# Designing a minibinder against HxlR

A single tryptophan stands out among the leucines, valine and charged side chains of the helical site considered here. It belongs to the target, the HTH-type transcriptional activator HxlR.

Target sequence: MVTKQFSGSPEDADLRRADSLAREIFSDVANKWALLIIEALGEGTLRFTGLRGEVEGISHKMLTQNLRMLERYGLVERRVHPTVPPRVEYTLTEPGQGLRRTVHVMCDWTHEHIGHIEASRRAFDAPQGVSSCRPNQSRHSTSASSGVSVPR

Starting design, a minibinder of 67 residues: SFKDFRAFYDYVKEGKTPEEFFDFIEKNFADSLTLEDAFYLLFLMQLYDPSEESVEAARKFLRRIFS

Every structure and outcome here is a computational prediction, and nothing has been measured in an assay. Each trial makes substitutions in the running best, initially the starting design, and is compared with it.

## Trial 1: Ala58 to Ser

What does changing the binder's Ala58 to Ser do?

Result: The variant ranks about level with the start. The substitution adds a hydroxyl to a small side chain in helix 4. Neither design can be placed reliably on HxlR, so there are no contacts to compare, and the start remains the running best.

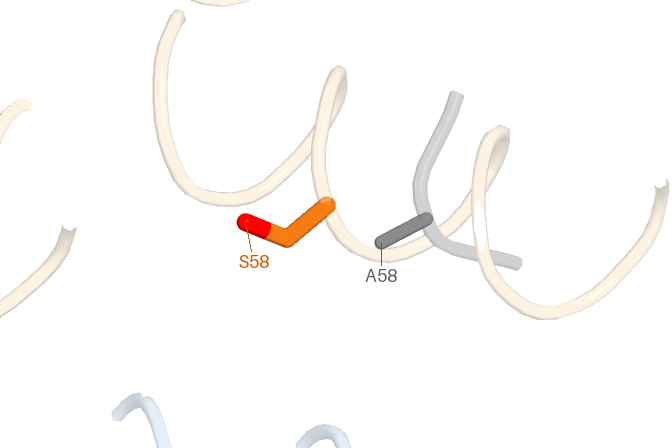
Ala58 to Ser, with the old side chain in gray and the new in orange; target residues, blue in the close-ups, are too distant to appear here. Throughout, dashed lines are the polar contacts of just the one model drawn; the description keeps to bonds found in a majority of the models.

## Trial 2: Asp37 to Glu, Phe39 to Ile, Phe43 to Tyr

How does the binder fare with Asp37 to Glu, Phe39 to Ile and Phe43 to Tyr, all in helix 3?

Result: It scores below the start, which is kept. The substitutions lengthen an acid, replace one ring with a branched side chain and give another ring a hydroxyl. The binding position stays uncertain, so contacts cannot explain the drop.

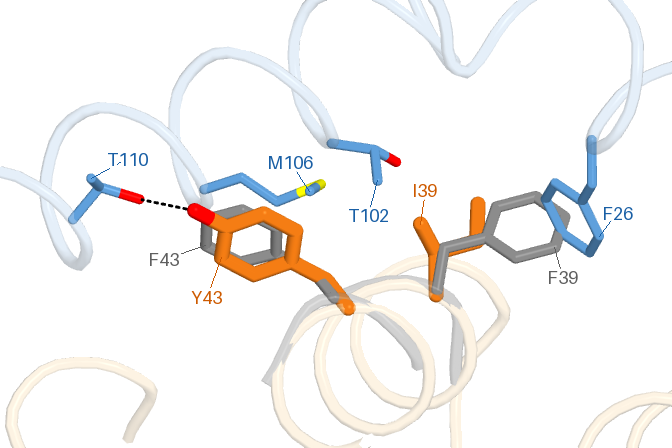
Phe43 to Tyr and Phe39 to Ile, with the old binder laid onto the new pose, beside target Phe26, Thr102, Met106 and Thr110.

## Trial 3: Tyr40 to Ile, Phe43 to Ile, Leu44 to Gly

What follows from Tyr40 to Ile, Phe43 to Ile and Leu44 to Gly?

Result: Predicted affinity is lower, and the start stays in place. Helix 3 loses two aromatic rings and gains a glycine, which tends to loosen helices. Either effect could matter, but there is still no dependable model of the complex to tell them apart.

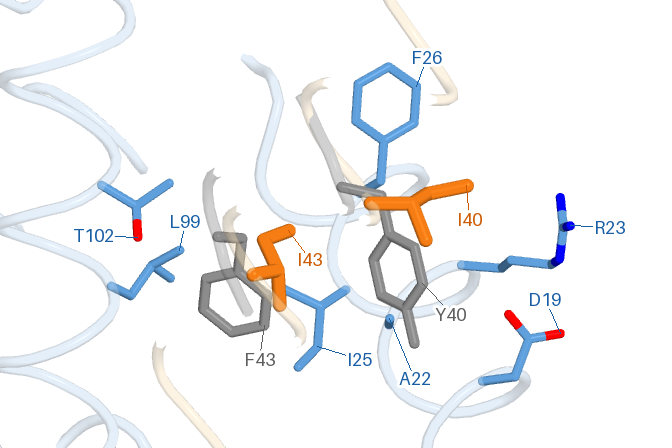
Phe43 to Ile and Tyr40 to Ile, near target Asp19, Ala22, Arg23, Ile25, Phe26 and Leu99.

## Trial 4: Glu36 to Met, Gln46 to Leu, Glu52 to Asp

What happens with Glu36 to Met and Gln46 to Leu in helix 3, plus Glu52 to Asp in helix 4?

Result: The design ranks far better and becomes the running best, carrying all three substitutions forward. The binder now has a well-defined position. Its Met36 rests against the target's Phe26, Leu46 lies over the target's Gly98 and Thr102, and Asp52 forms a salt bridge with the target's Arg101.

Glycine has no side chain, so Gly98 plausibly leaves a hollow that a nonpolar leucine can cover. This trial alone cannot divide the credit among the three.

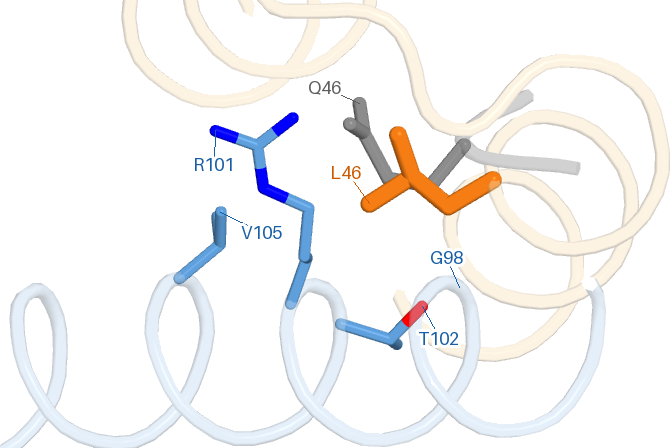
Gln46 to Leu, with target Gly98, Arg101, Thr102 and Val105.

## Trial 5: Leu35 to Phe, Met36 to Tyr, Leu42 to Tyr

How does helix 3 respond to Leu35 to Phe, Met36 to Tyr and Leu42 to Tyr?

Result: The set is predicted to destabilize the complex greatly and is dropped. In the running best, Leu35 meets the target's Trp109, Met36 its Phe26 and Leu42 its Val105. With rings at all three positions, the binder no longer docks convincingly. Larger, stiffer side chains may crowd these spots, though none is tested alone.

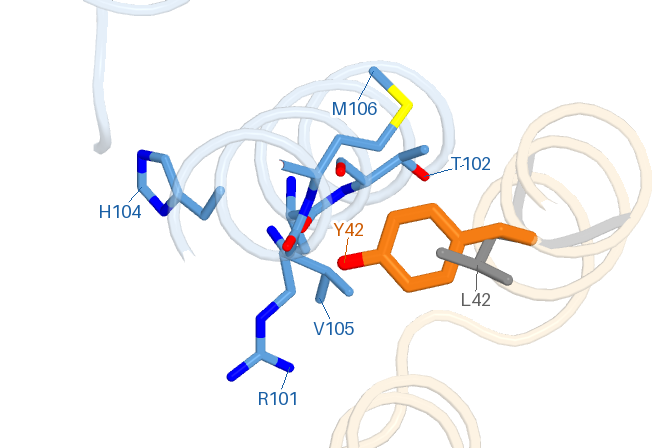
Leu42 to Tyr, with the variant laid onto the earlier design's pose, near target Thr102, Val105 and Met106.

## Trial 6: Leu46 to His

What is the effect of Leu46 to His on its own?

Result: The variant ranks worse, so Leu46 stays. Histidine still covers the target's Gly98, and it hydrogen bonds to the target's Thr102 where leucine made nonpolar contact. The backbone of the binder's Leu42 also gains a hydrogen bond to Thr102, while its Leu47 loses touch with the target's Leu99.

The new bonds apparently do not repay the lost packing, perhaps because a polar group must shed water to enter this patch.

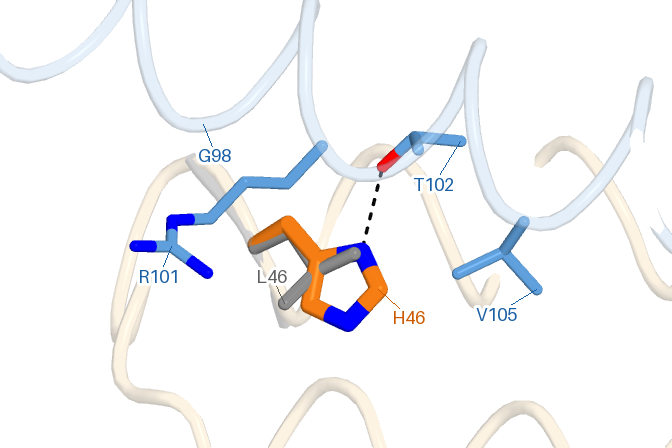
Leu46 to His, beside target Gly98, Arg101, Thr102 and Val105.

## Trial 7: Asp4 to Tyr, Asp10 to Asn, Leu42 to Ile

Where do Asp4 to Tyr and Asp10 to Asn in helix 1, with Leu42 to Ile in helix 3, leave the design?

Result: It scores above the running best and takes its place, keeping all three. Asp4 only grazed the target's Arg23, Tyr4 has no lasting contact, and position 10 has none before or after. Ile42 brushes the target's Thr102 where Leu42 lay against its Val105, although later models put Ile42 against Val105 too.

Elsewhere, the binder's Tyr9 gains contact with the target's Pro10 and a hydrogen bond to its Gly8 backbone. Leu46 reaches the target's Arg101, while the binder's Arg6 leaves the target's Leu15. The gain may be indirect and cannot be assigned to one substitution.

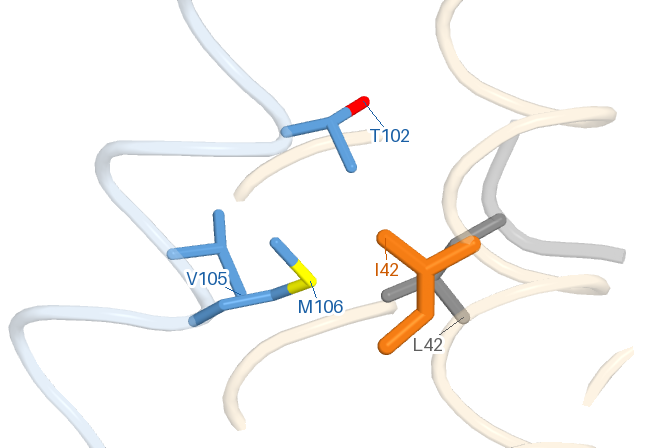
Leu42 to Ile, with target Thr102, Val105 and Met106.

## Trial 8: Phe8 to Leu, Tyr40 to Arg, Val55 to Ala

What comes of Phe8 to Leu, Tyr40 to Arg and Val55 to Ala, spread over helices 1, 3 and 4?

Result: Predicted affinity is far lower, and the set is discarded. Beforehand, Phe8 touches the target's Thr3 and Val55 leans on its Arg101. Tyr40 lies across the target's Ala22, Arg23 and Phe26 and hydrogen bonds to both the side chain and backbone of its Asp19.

The variant has no reliable placement. Losing the tyrosine and putting a positive charge near Arg23 is a plausible cause, but the two smaller side chains may contribute.

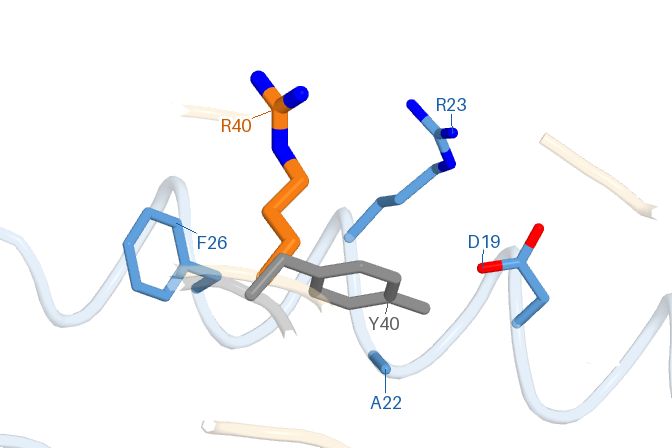
Tyr40 to Arg, near target Asp19, Ala22, Arg23 and Phe26.

## Trial 9: Lys60 to Arg

What does Lys60 to Arg, in helix 4, change?

Result: Predicted affinity is essentially unchanged, and Lys60 is retained. Both side chains are positive, and neither stays in contact with HxlR. The binder's Tyr9 loses its hydrogen bond to the target's Gly8 backbone, which suggests that this bond counts for little.

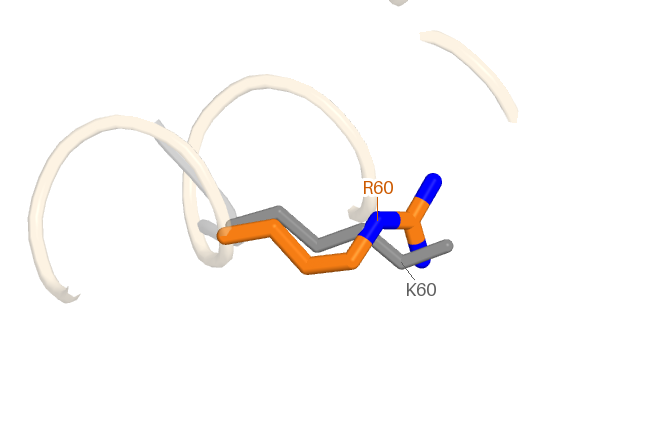
Lys60 to Arg, with no target residue near enough to be drawn.

## Trial 10: Met36 to Glu

What happens when Met36 returns to the original Glu?

Result: The two designs rank about the same, and Met36 stays. Glutamate only skims the target's Phe26, against which methionine rested, while the binder's Asp37 gains a salt bridge with the target's Arg23. The changes may offset each other. Either way, Met36 seems unnecessary for holding on to the gain of trial 4.

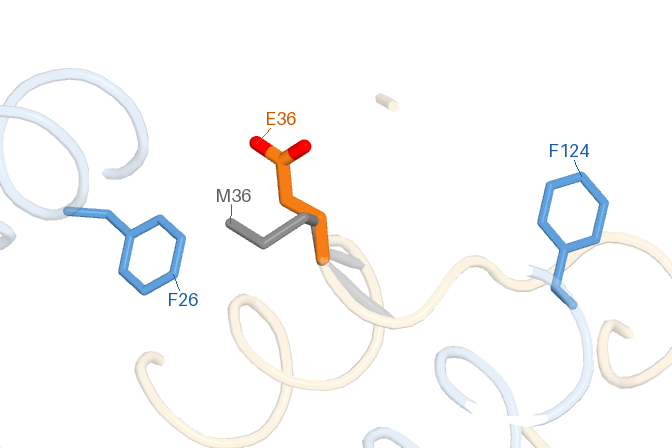
Met36 to Glu, with target Phe26 and Phe124.

## Trial 11: Tyr48 to Lys

How does Tyr48 to Lys, at the end of helix 3, compare?

Result: The substitution is expected to enhance affinity and joins the running best. Tyr48 touched the target's Thr3, whereas Lys48 has no persistent partner. The binder's Tyr9 also lets go of the target's Gly8 and Pro10.

These losses do not explain the improvement. They do suggest that contact with this N-terminal stretch of HxlR is dispensable.

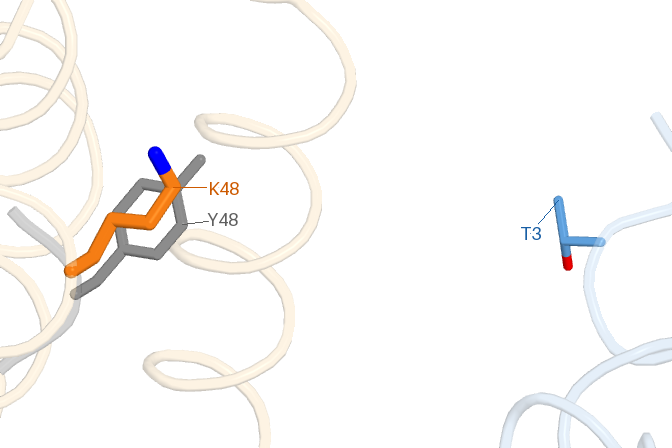
Tyr48 to Lys, beside target Thr3.

## Trial 12: Leu35 to Arg, Met36 to Ser, Phe43 to Ile

What do Leu35 to Arg, Met36 to Ser and Phe43 to Ile do to helix 3?

Result: The variant scores far below the running best and is set aside. Leu35 had covered the target's Trp109 and Met36 its Phe26, while Phe43 sat among its Ile25, Phe26 and Leu99. Afterwards the binder's position is unresolved.

Since position 36 tolerates glutamate, the charge at 35 and the missing ring at 43 are the likelier causes, though neither is isolated.

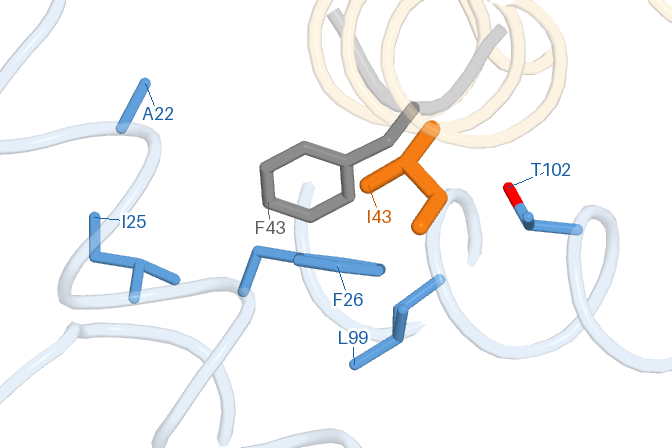
Phe43 to Ile, among target Ala22, Ile25, Phe26, Leu99 and Thr102.

## Trial 13: Leu46 to Gln

What happens when Leu46 returns to the original Gln?

Result: This single substitution is expected to reduce affinity sharply, so Leu46 is kept. Glutamine still reaches the target's Gly98 and Thr102 but loses its Arg101, and the binder's Ile42 shifts from the target's Val105 to Thr102.

Glutamine is close to leucine in size but ends in a polar amide. Together with the histidine trial, this points to a need for nonpolar surface here, and to Leu46 as a major part of the gain in trial 4.

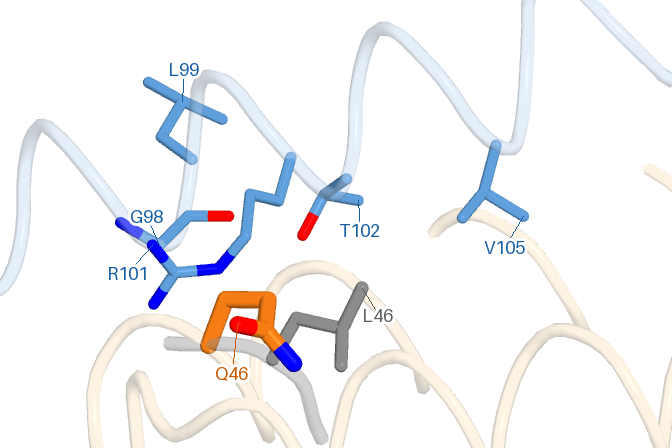
Leu46 to Gln, with target Gly98, Leu99, Arg101, Thr102 and Val105.

## Trial 14: Phe5 to Tyr, Ile42 to Met, Leu62 to Lys

How does the design fare with Phe5 to Tyr, Ile42 to Met and Leu62 to Lys?

Result: It ranks far worse, and none of the three is adopted. In helix 1, Tyr5 keeps the phenylalanine's contacts with the target's Leu15, Ala18 and Asp19. Met42 likewise stays on the target's Val105. In helix 4, however, Lys62 moves to Val105 and leaves the target's Trp109, which leucine covered.

The binder's Phe2 also loses the target's Asp19, Arg59 its contact with Val105, and Phe66 its backbone hydrogen bond to the target's His113. A charge in the nonpolar patch by Trp109 may unseat helix 4, although a hydroxyl at position 5 could be costly too.

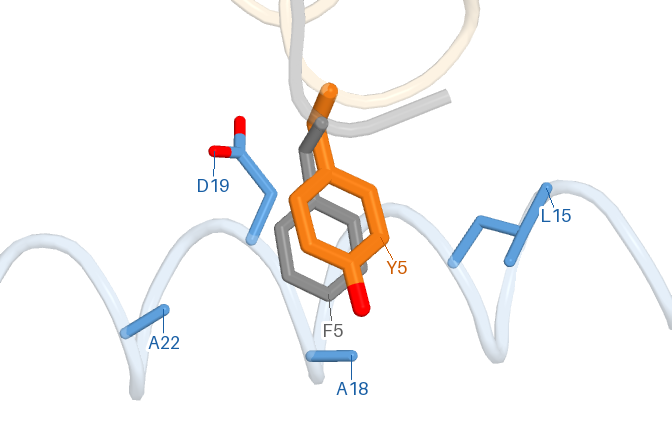
Phe5 to Tyr, near target Leu15, Ala18, Asp19 and Ala22.

## Trial 15: Tyr40 to Trp

What is the effect of Tyr40 to Trp alone?

Result: Predicted affinity is much lower, and Tyr40 remains. Tryptophan keeps the contacts with the target's Ala22, Arg23 and Phe26 but loses the hydrogen bonds to its Asp19. The binder's Phe66 also loses its backbone bond to the target's His113.

The spot seems to call for a ring tipped with a well-placed hydroxyl, a combination that isoleucine and arginine, tried earlier, also lack.

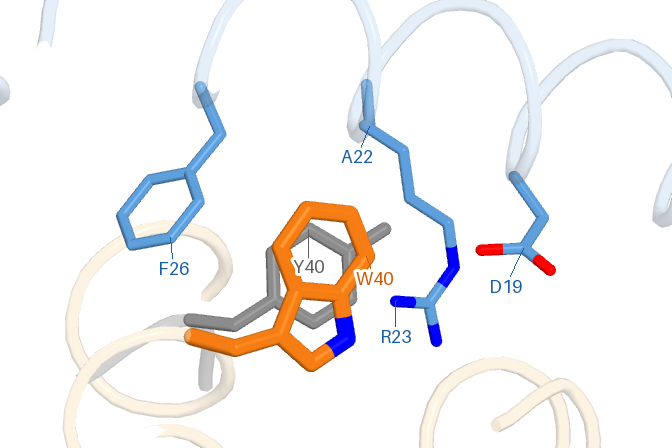
Tyr40 to Trp, with target Asp19, Ala22, Arg23 and Phe26.

## Trial 16: Leu44 to Val, Val55 to Met, Leu62 to Ser

What follows from Leu44 to Val, Val55 to Met and Leu62 to Ser?

Result: Together they are predicted to destabilize the complex severely and are not kept. Position 44 just brushes the target's Ala22 either way. Met55 extends beyond the target's Arg101 to its His104 and Val105, while Ser62 only grazes Val105 and the Trp109 that leucine covered.

The binder's Asp37 gains a salt bridge with the target's Arg23 and Phe39 reaches Trp109, but Arg59 loses Val105. As in trial 14, a polar residue at 62 accompanies a large drop, which suggests, without isolating it, that the leucine matters.

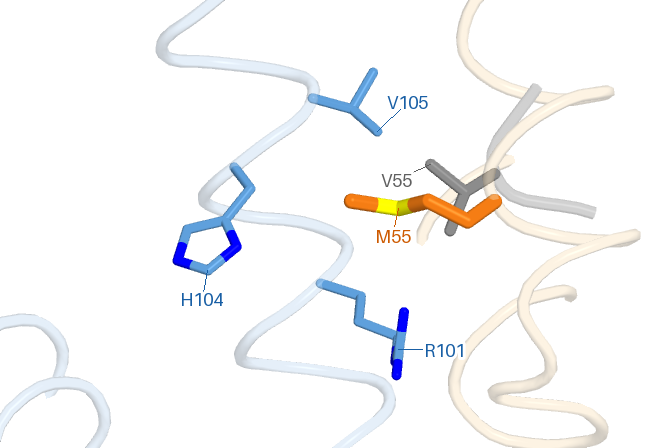
Val55 to Met, beside target Arg101, His104 and Val105.

## The overall best design

The best design comes from trial 11. It ranks far better than the start and has a confidently predicted interface. It carries Asp4 to Tyr, Asp10 to Asn, Glu36 to Met, Leu42 to Ile, Gln46 to Leu, Tyr48 to Lys and Glu52 to Asp.

Final sequence: SFKYFRAFYNYVKEGKTPEEFFDFIEKNFADSLTLMDAFYLIFLMLLKDPSDESVEAARKFLRRIFS

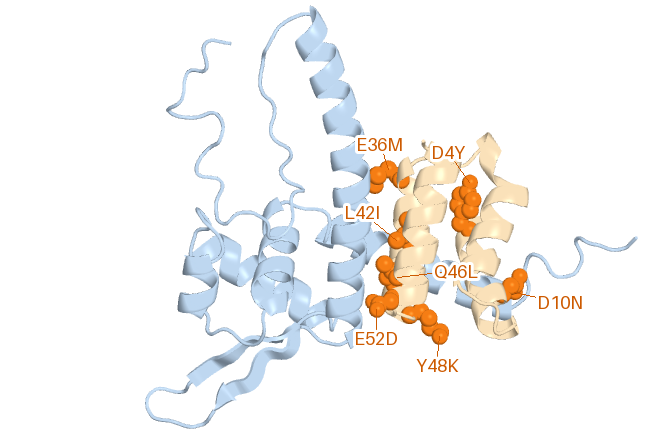
The whole final complex, with the target in pale blue, the binder in pale orange and side chains that differ from the start as orange spheres.

## What HxlR wants from a binder

The predictions favor a largely nonpolar helix 3, with the clearest evidence at two positions. Position 46 does best with leucine over the target's Gly98, Arg101 and Thr102. Position 40 does best with tyrosine, which spans the target's Ala22, Arg23 and Phe26 while hydrogen bonding to its Asp19.

With less certainty, they favor Phe43 among the target's Ile25, Phe26 and Leu99, an aliphatic residue at 42 against its Val105, and leucines at 35 and 62 against its Trp109. The modelled interface also places the binder's Phe2 and Phe5 by the target's Leu15 and Asp19. Salt bridges, none tested alone, join the binder's Arg6, Asp52 and Arg59 to the target's Asp12, Arg101 and Asp108, respectively.

Positions 36 and 60 tolerate the single changes tried, and lysine is favored over tyrosine at 48. The predictions argue against polar residues at 46 and against replacing Tyr40. More tentatively, they disfavor shrinking Phe43, putting polar or charged residues at 35 or 62, and adding rings at 35, 36 and 42 together.